The site on this bacterial SCP2 domain-containing protein poses a mixed chemical problem. A binder has to cover a helical surface rich in leucine and alanine, which offers few hydrogen bonds, while accommodating the arginines and lysine around it.

Target sequence: MRFSLLLYALYAALRVASKTHKGFRHFIRKARVKILIKTAAGEPARLFIFDQGRISSLPGDHADYDAALVWKDAAAGFSVMTSRKKDAVFNAAARGDLKVLGMSVYAMWFQEAIDQLM

Starting minibinder, 82 residues: MTKAERVITQLLDEAIDAETPKEAVASLAKAIVILRKAGNPGFVEIFELDLKAIDPEELERIYEAAAEALEEEGTLEEIFNN

Predicted starting complex, target first:
């Protein structure tokens, strides 16, 4: 429930950035990328769809992703995604709190897209 | 689902649908004010992705205006009086 709102908040932040942030708009302009963020239990989940500068999203554990970011549970996902620590995502992956499924190059692309806003 | 979560969802919808960046920022600032009062400062990090380029003094004025609007609307009383 609370993690599902965090995922929606991320979607809203990306949508606003796609209209307001020149570097971010340029970075996503030609991409066709689908990123699923979910927990290992399969919910909460949200699919983020980047389609040549347009961003949309769908709730749910959609299988048609290019890459999936799978958090051990909602608490781990919430804690890491709201962390100010630069290496929080890397450390979470190293300790097994985050797994990447599918093609990792798309997960790296997604991280770089968010990094445009930092 | 809490009343705060419902109001924040509505503010996010408004930010997504906003016609201007200034309107989008105003809606996000209201969401941040509510989250800070609810004791959820971690959530604020996500919304600040859109606000990093704003001068800190102007951003404080934006937060002050958002808090004043929420008070005038009765939104904070509605959320926190359950």
């Amino acid at each position: 429930m609370r993690f599902s709102l965090l995922l929606y908040a991320l979607y809203a932040a990306l949508r606003v950035a796609s209209k307001t942030h020149k570097g971010f708009r340029h970075f996503i302009r030609k991409a066709r990328v689908k990123i699923l963020i979910k927990t290992a239990a399969g919910e909460p989940a949200r699919l983020f769809i980047f389609d040549q500068g347009r961003i949309s999203s769908l709730p749910g554990d959609h299988a048609d992703y290019d890459a999936a970011l799978v958090w051990k549970d909602a608490a781990a996902g919430f804690s890491v995604m709201t962390s100010r620590k630069k290496d929080a995502v890397f450390n979470a992956a190293a300790r097994g709190d985050l797994k990447v499924l599918g093609m990792s190059v798309y997960a790296m692309w997604f991280q770089e897209a968010i990094d445009q806003l930092m | 689902m809490t009343k705060a979560e419902r109001v924040i969802t509505q503010l996010l919808d408004e930010a997504i649908d906003a016609e201007t960046p200034k309107e989008a920022v105003a809606s996000l600032a209201k969401a941040i004010v509510i989250l800070r009062k609810a004791g959820n400062p971690g959530f604020v990090e996500i919304f600040e992705l859109d606000l990093k380029a704003i001068d800190p003094e102007e951003l404080e004025r934006i937060y002050e205006a958002a808090a004043e609007a929420l008070e005038e609307e009765g939104t904070l009383e509605e959320i926190f009086n359950n």

Every structure and binding outcome here is computed, and none is measured. Each mutant carries swaps in the binder and is compared with the reference, the best design so far.

## F43V in helix 3

Binder F43 rests against target L5, L6, A9 and F78. What does F43V do to affinity?

It leaves predicted affinity about the same and is not kept. Valine meets target M1, F78 and T82, while binder E5 gains a salt bridge to target R2, perhaps offsetting the lost ring.

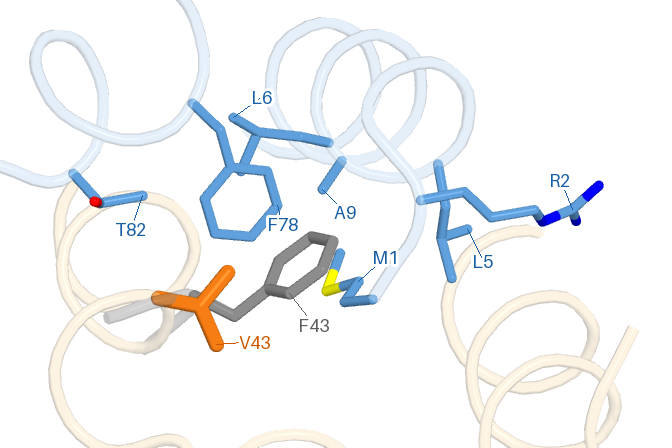
F43V near target L5, L6 and F78, with the old side chain gray, the new one orange and target residues blue. Dashes in these pictures mark polar contacts in a single prediction; the discussion ignores those that don't recur across predictions.

## E45R in helix 3

Binder E45 forms a salt bridge with target R84. Should E45R count as a gain-of-binding mutant?

Yes, the predicted gain is large, and it becomes the reference. Arginine still lies against target R84, now with like charges close together, so this contact does not explain the result. A new salt bridge from binder E5 to target R2 may contribute.

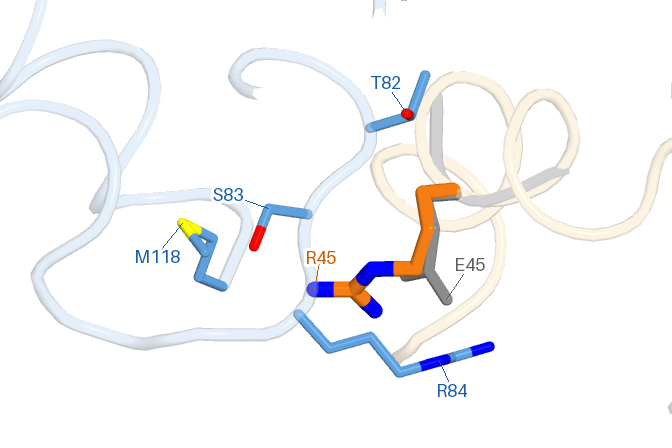
E45R beside target T82, R84 and M118.

## D17E in helix 1

Binder D17 only grazes target K19. Would D17E hurt binding?

No, no real effect is predicted, and D17 stays. Glutamate finds no lasting contact, so its extra length probably matters little.

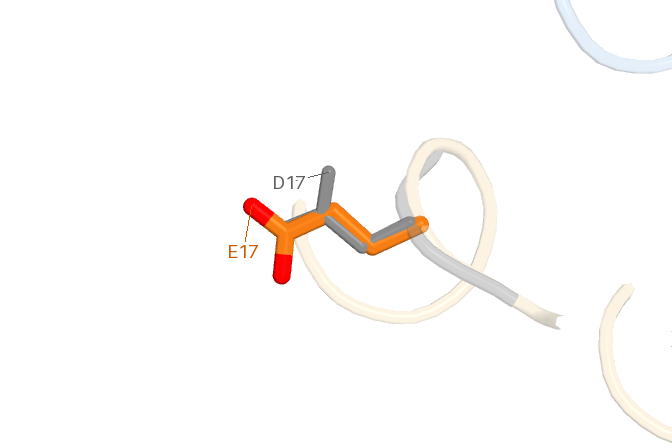
D17E, with no target residue near enough to draw.

## N40I+D50S in a loop and helix 3

Binder N40 brushes target M1 and F78, while D50 meets target A13 and V16 and hydrogen-bonds to the A17 backbone. Is N40I+D50S stronger or weaker than the reference?

Weaker, by prediction, so neither swap is kept. Isoleucine hardly reaches target R2, and serine touches target A13, V16 and A17 without the hydrogen bond. Binder contacts with target R15 and T20 also shift. Either swap could be responsible.

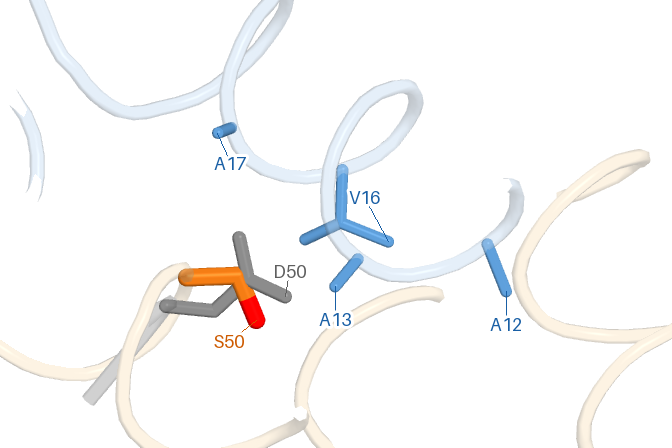
D50S near target A13, V16 and A17.

## E48I in helix 3

Binder E48 makes a salt bridge with target R84. How does E48I compare with the reference?

It is predicted to underperform badly and is dropped. Isoleucine only skims target R84 and L117. The likely cost is losing a negative charge where binder R45 and target R84 come together.

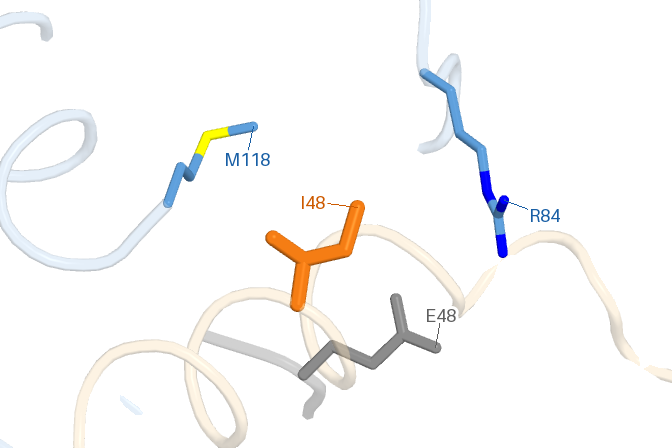
E48I near target R84 and M118.

## F43W in helix 3

Binder F43 now contacts target M1, L5, L6, A9 and F78. What does F43W do to affinity?

It reduces predicted affinity, so F43 stays. Tryptophan keeps these partners except target A9, suggesting that the larger ring sits less snugly against the helix.

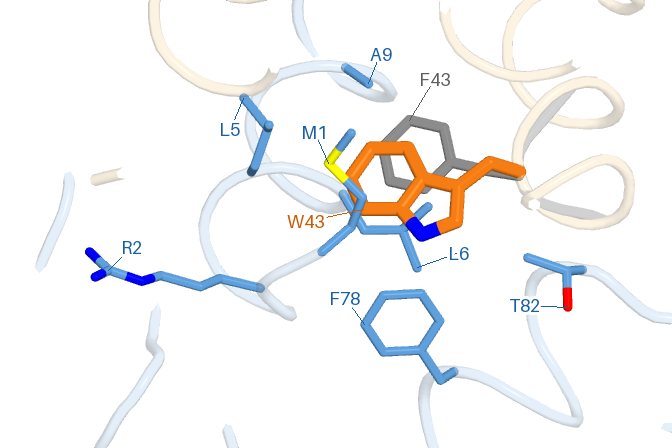
F43W among target L5, L6, A9 and F78.

## I16W in helix 1

Binder I16 nestles against target Y8, Y11, A12 and R15, and its backbone hydrogen-bonds to target K19. Does I16W gain binding?

No, it loses heavily in the prediction and is discarded. The binder can no longer be placed reliably on the target. Tryptophan may simply be too bulky here.

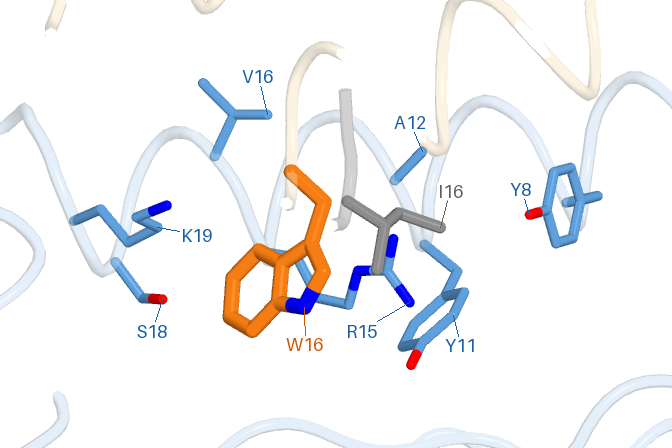
I16W near target Y8, Y11, A12 and R15.

## E5S in helix 1

Binder E5 lies along target M1 and L5 and holds target R2 by a salt bridge and a hydrogen bond to its backbone. Would E5S hurt binding?

Yes, it is predicted to hurt greatly, so E5 stays. Serine keeps only faint contact with target L5, and binder F43 loses target M1 and A9. A small polar side chain may support the local packing poorly.

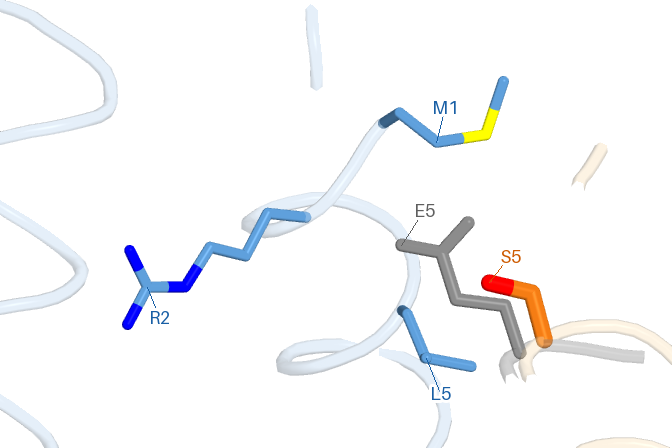
E5S beside target M1, R2 and L5.

## I16V in helix 1

Binder I16 covers target Y8, Y11, A12 and R15. Is I16V a stronger or weaker binder?

Neither: it is modelled about on par, and I16 remains. Valine gives up target Y8 but keeps the other contacts, including the backbone hydrogen bond, which apparently suffices.

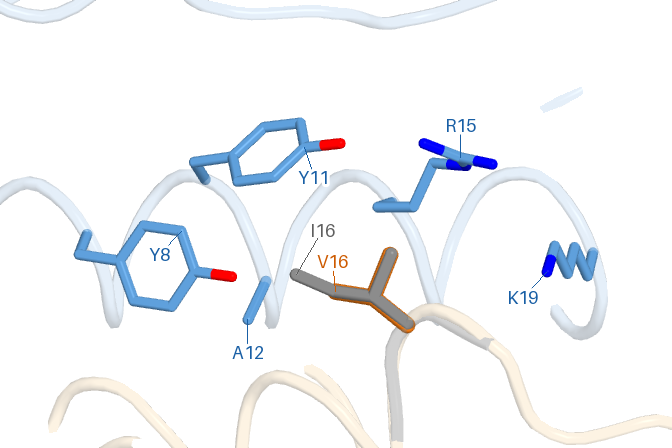
I16V facing target Y8, Y11, A12 and R15.

## L12F+L35S in helices 1 and 2

Binder L12 sits on target Y8, A9 and A12, while L35 just reaches target M1. How does L12F+L35S fare?

It is expected to fall far below the reference and is set aside. Phenylalanine adds target L5, serine has no stable partner, and binder E5 loses target M1 and its bond to the R2 backbone. The ring may crowd the interface, or serine may loosen the binder's own packing; the pair cannot tell these apart.

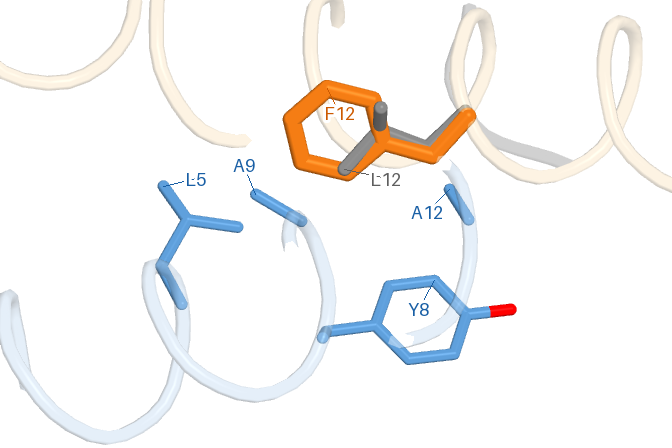
L12F against target L5, Y8, A9 and A12.

## D50G in helix 3

Binder D50 touches target A13 and V16 and hydrogen-bonds to the A17 backbone. What does D50G do to affinity?

It raises predicted affinity, and the swap joins E45R in the reference. Glycine makes only light contact, but binder P21 now meets target K19, binder K52 meets target H21, and the binder's I16 backbone bonds to target R15. Removing a carboxylate from a nonpolar patch may spare the cost of stripping away its water.

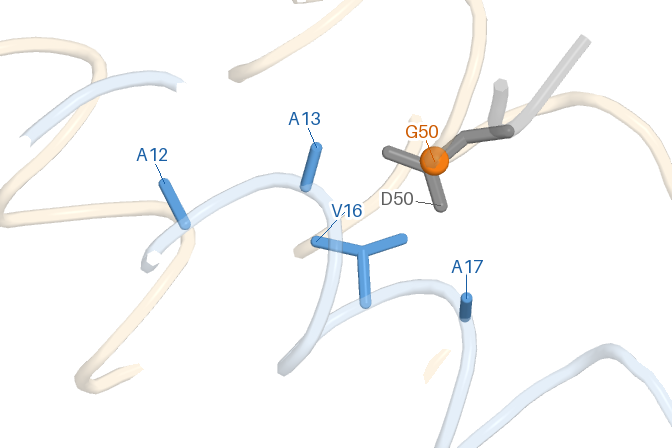
D50G opposite target A13, V16 and A17.

## I16Y+G50M in helices 1 and 3

Binder I16 contacts target Y8, Y11, A12 and R15, while G50 skims target A13, V16, A17 and T20. Is I16Y+G50M a gain-of-binding mutant?

No, a large loss is predicted, and the reference stands. No dependable bound arrangement emerges. Tyrosine may crowd position 16, as tryptophan seems to, but methionine could also be at fault.

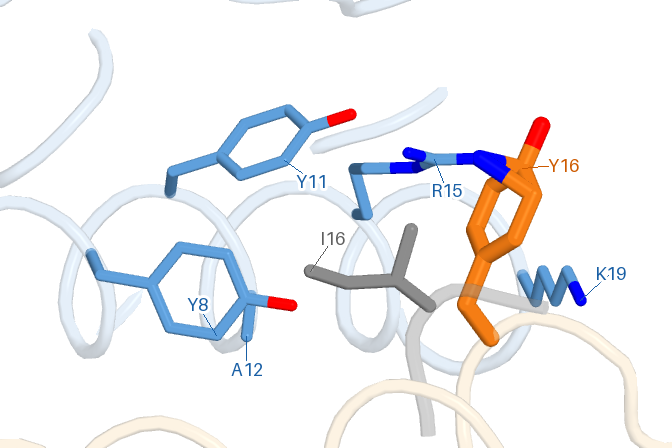
I16Y near target Y8, Y11, A12 and R15.

## E5V in helix 1

In this reference, binder E5 touches target M1 and L5. Would E5V hurt binding?

No, little change is expected, and E5 is retained. Valine only brushes target L5. It may suit these nonpolar surroundings better than serine, but E5 also has no bonds to target R2 to lose this time.

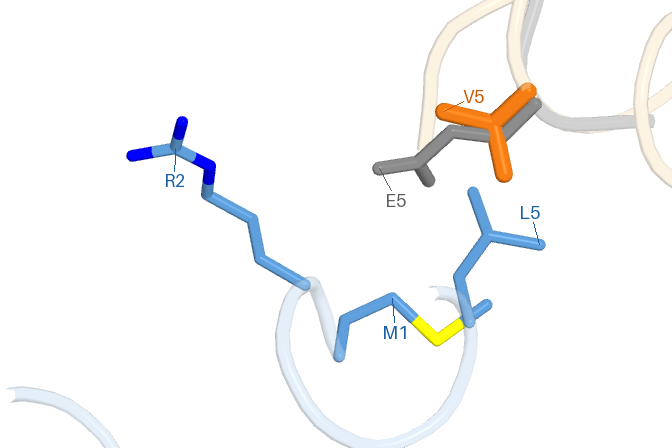
E5V beside target M1, R2 and L5.

## A53G+I54Y in a loop

Binder A53 rests on target T20 and H21, while I54 has no regular target partner. Is A53G+I54Y stronger or weaker?

Neither, by prediction, and the pair is not adopted. Glycine loosens both contacts as tyrosine reaches target T20, so the effects may cancel.

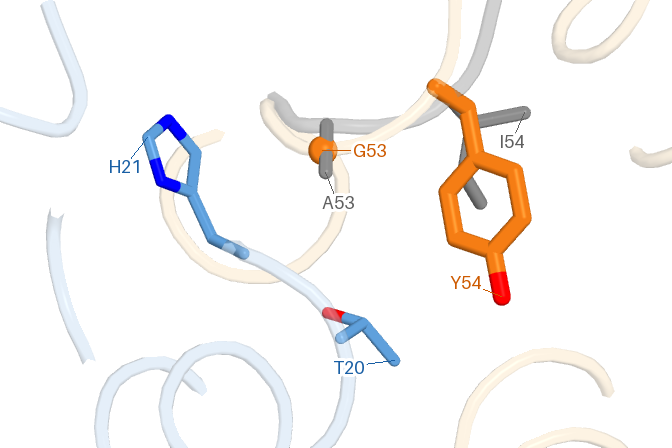
A53G+I54Y near target T20 and H21.

## P21E in helix 2

Binder P21 leans on target K19. How does P21E compare with the reference?

It is predicted to match it, so P21 stays. Glutamate touches target K19 and T20 without forming a salt bridge. Elsewhere one backbone hydrogen bond replaces another, probably an even trade.

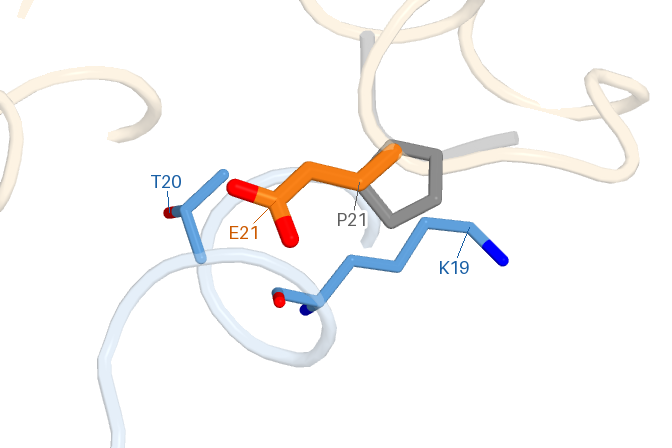
P21E beside target K19 and T20.

## V25L in helix 2

Binder V25 scarcely reaches target V16 and T20. What does V25L do to affinity?

It leaves computed affinity much as it is and is not kept. Leucine engages both more fully, but binder P21 loses target K19, possibly erasing any benefit.

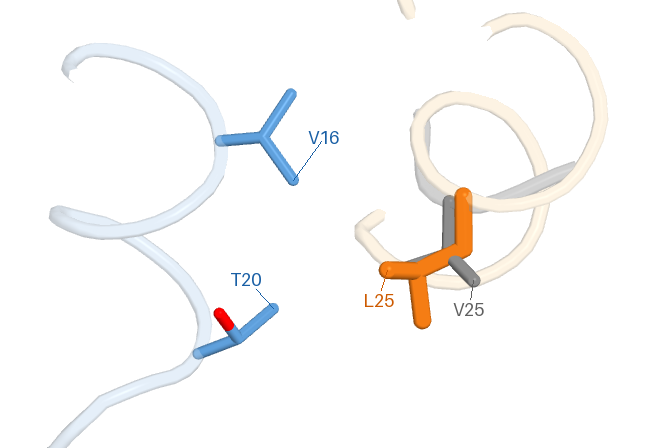
V25L near target V16 and T20.

## I46V in helix 3

Binder I46 fits against target L6, A9 and L10. Should I46V count as a gain?

No, it is predicted to be neutral, and I46 remains. Valine reaches the same residues, so the extra carbon seems dispensable.

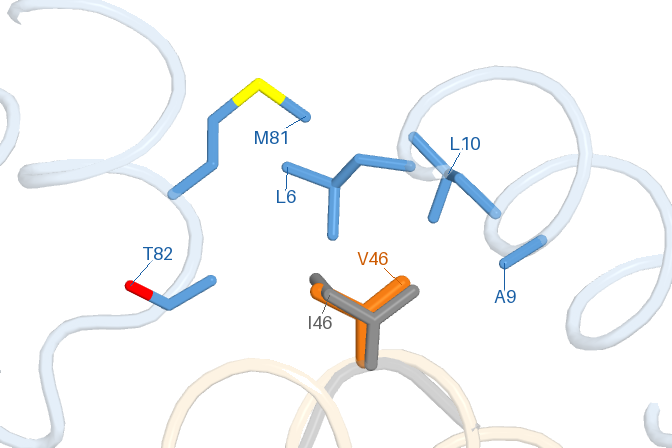
I46V against target L6, A9 and L10.

## N40E+F47L in a loop and helix 3

Binder N40 grazes target M1, and F47 covers target A9. Would N40E+F47L hurt binding?

No, it is actually predicted to help, and both swaps enter the reference. Glutamate forms a salt bridge with target R2 and leucine keeps target A9, although binder E5 leaves target M1 and L5. The charge pair is a plausible cause, but neither swap is tested alone.

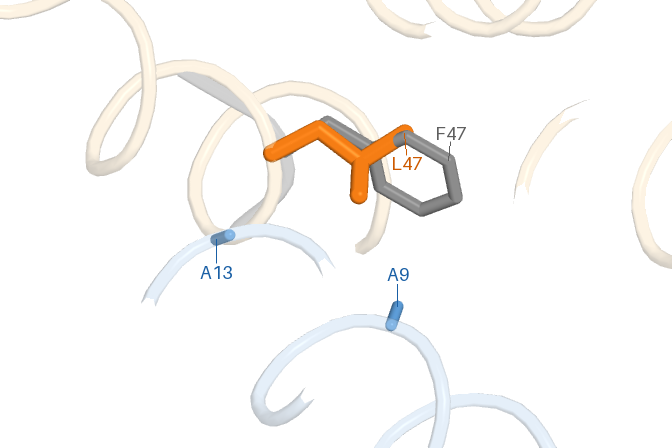
F47L near target A9 and A13.

## D13E in helix 1

Binder D13 hydrogen-bonds to target Y8. Is D13E stronger or weaker?

Neither: predicted binding is about level, and D13 stays. Glutamate only skims target Y8, suggesting that this hydrogen bond adds little.

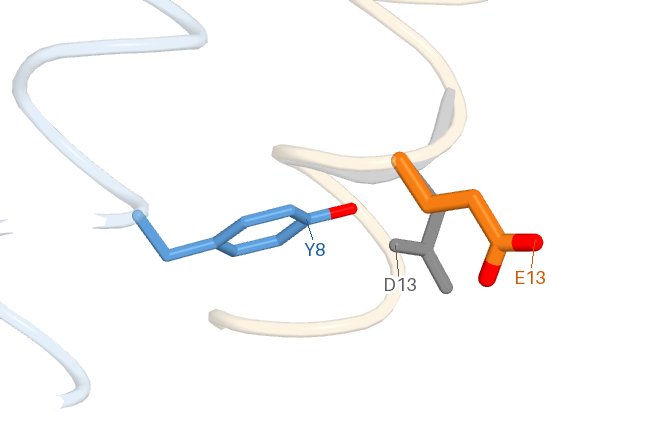
D13E beside target Y8.

## What the target asks of a binder

The best design overall is E45R+D50G+N40E+F47L, predicted to bind far better than the start.

Its sequence: MTKAERVITQLLDEAIDAETPKEAVASLAKAIVILRKAGEPGFVRILELGLKAIDPEELERIYEAAAEALEEEGTLEEIFNN

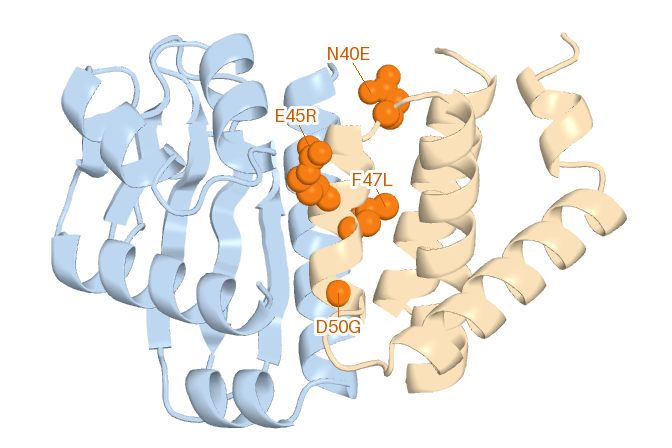
The final complex, with the target pale blue, the binder pale orange and side chains that differ from the start as orange spheres.

The predictions favor moderately sized nonpolar side chains against the target's first helix, supplied by binder L12, I16, L28, F43, I46 and L47. Valine is tolerated at 16, 43 or 46. Added bulk is disfavored: tryptophan loses at 16 and 43, as do the pairs containing L12F or I16Y. At binder position 50, facing target A13 and V16, glycine does best among the residues tried.

Around this patch, the predictions favor binder glutamates at 48, near target R84, and at 40, near target R2, the latter tested only alongside F47L. Serine at binder position 5 is best avoided. Charge matching alone is an incomplete guide, since the largest predicted improvement comes from placing binder R45 beside target R84.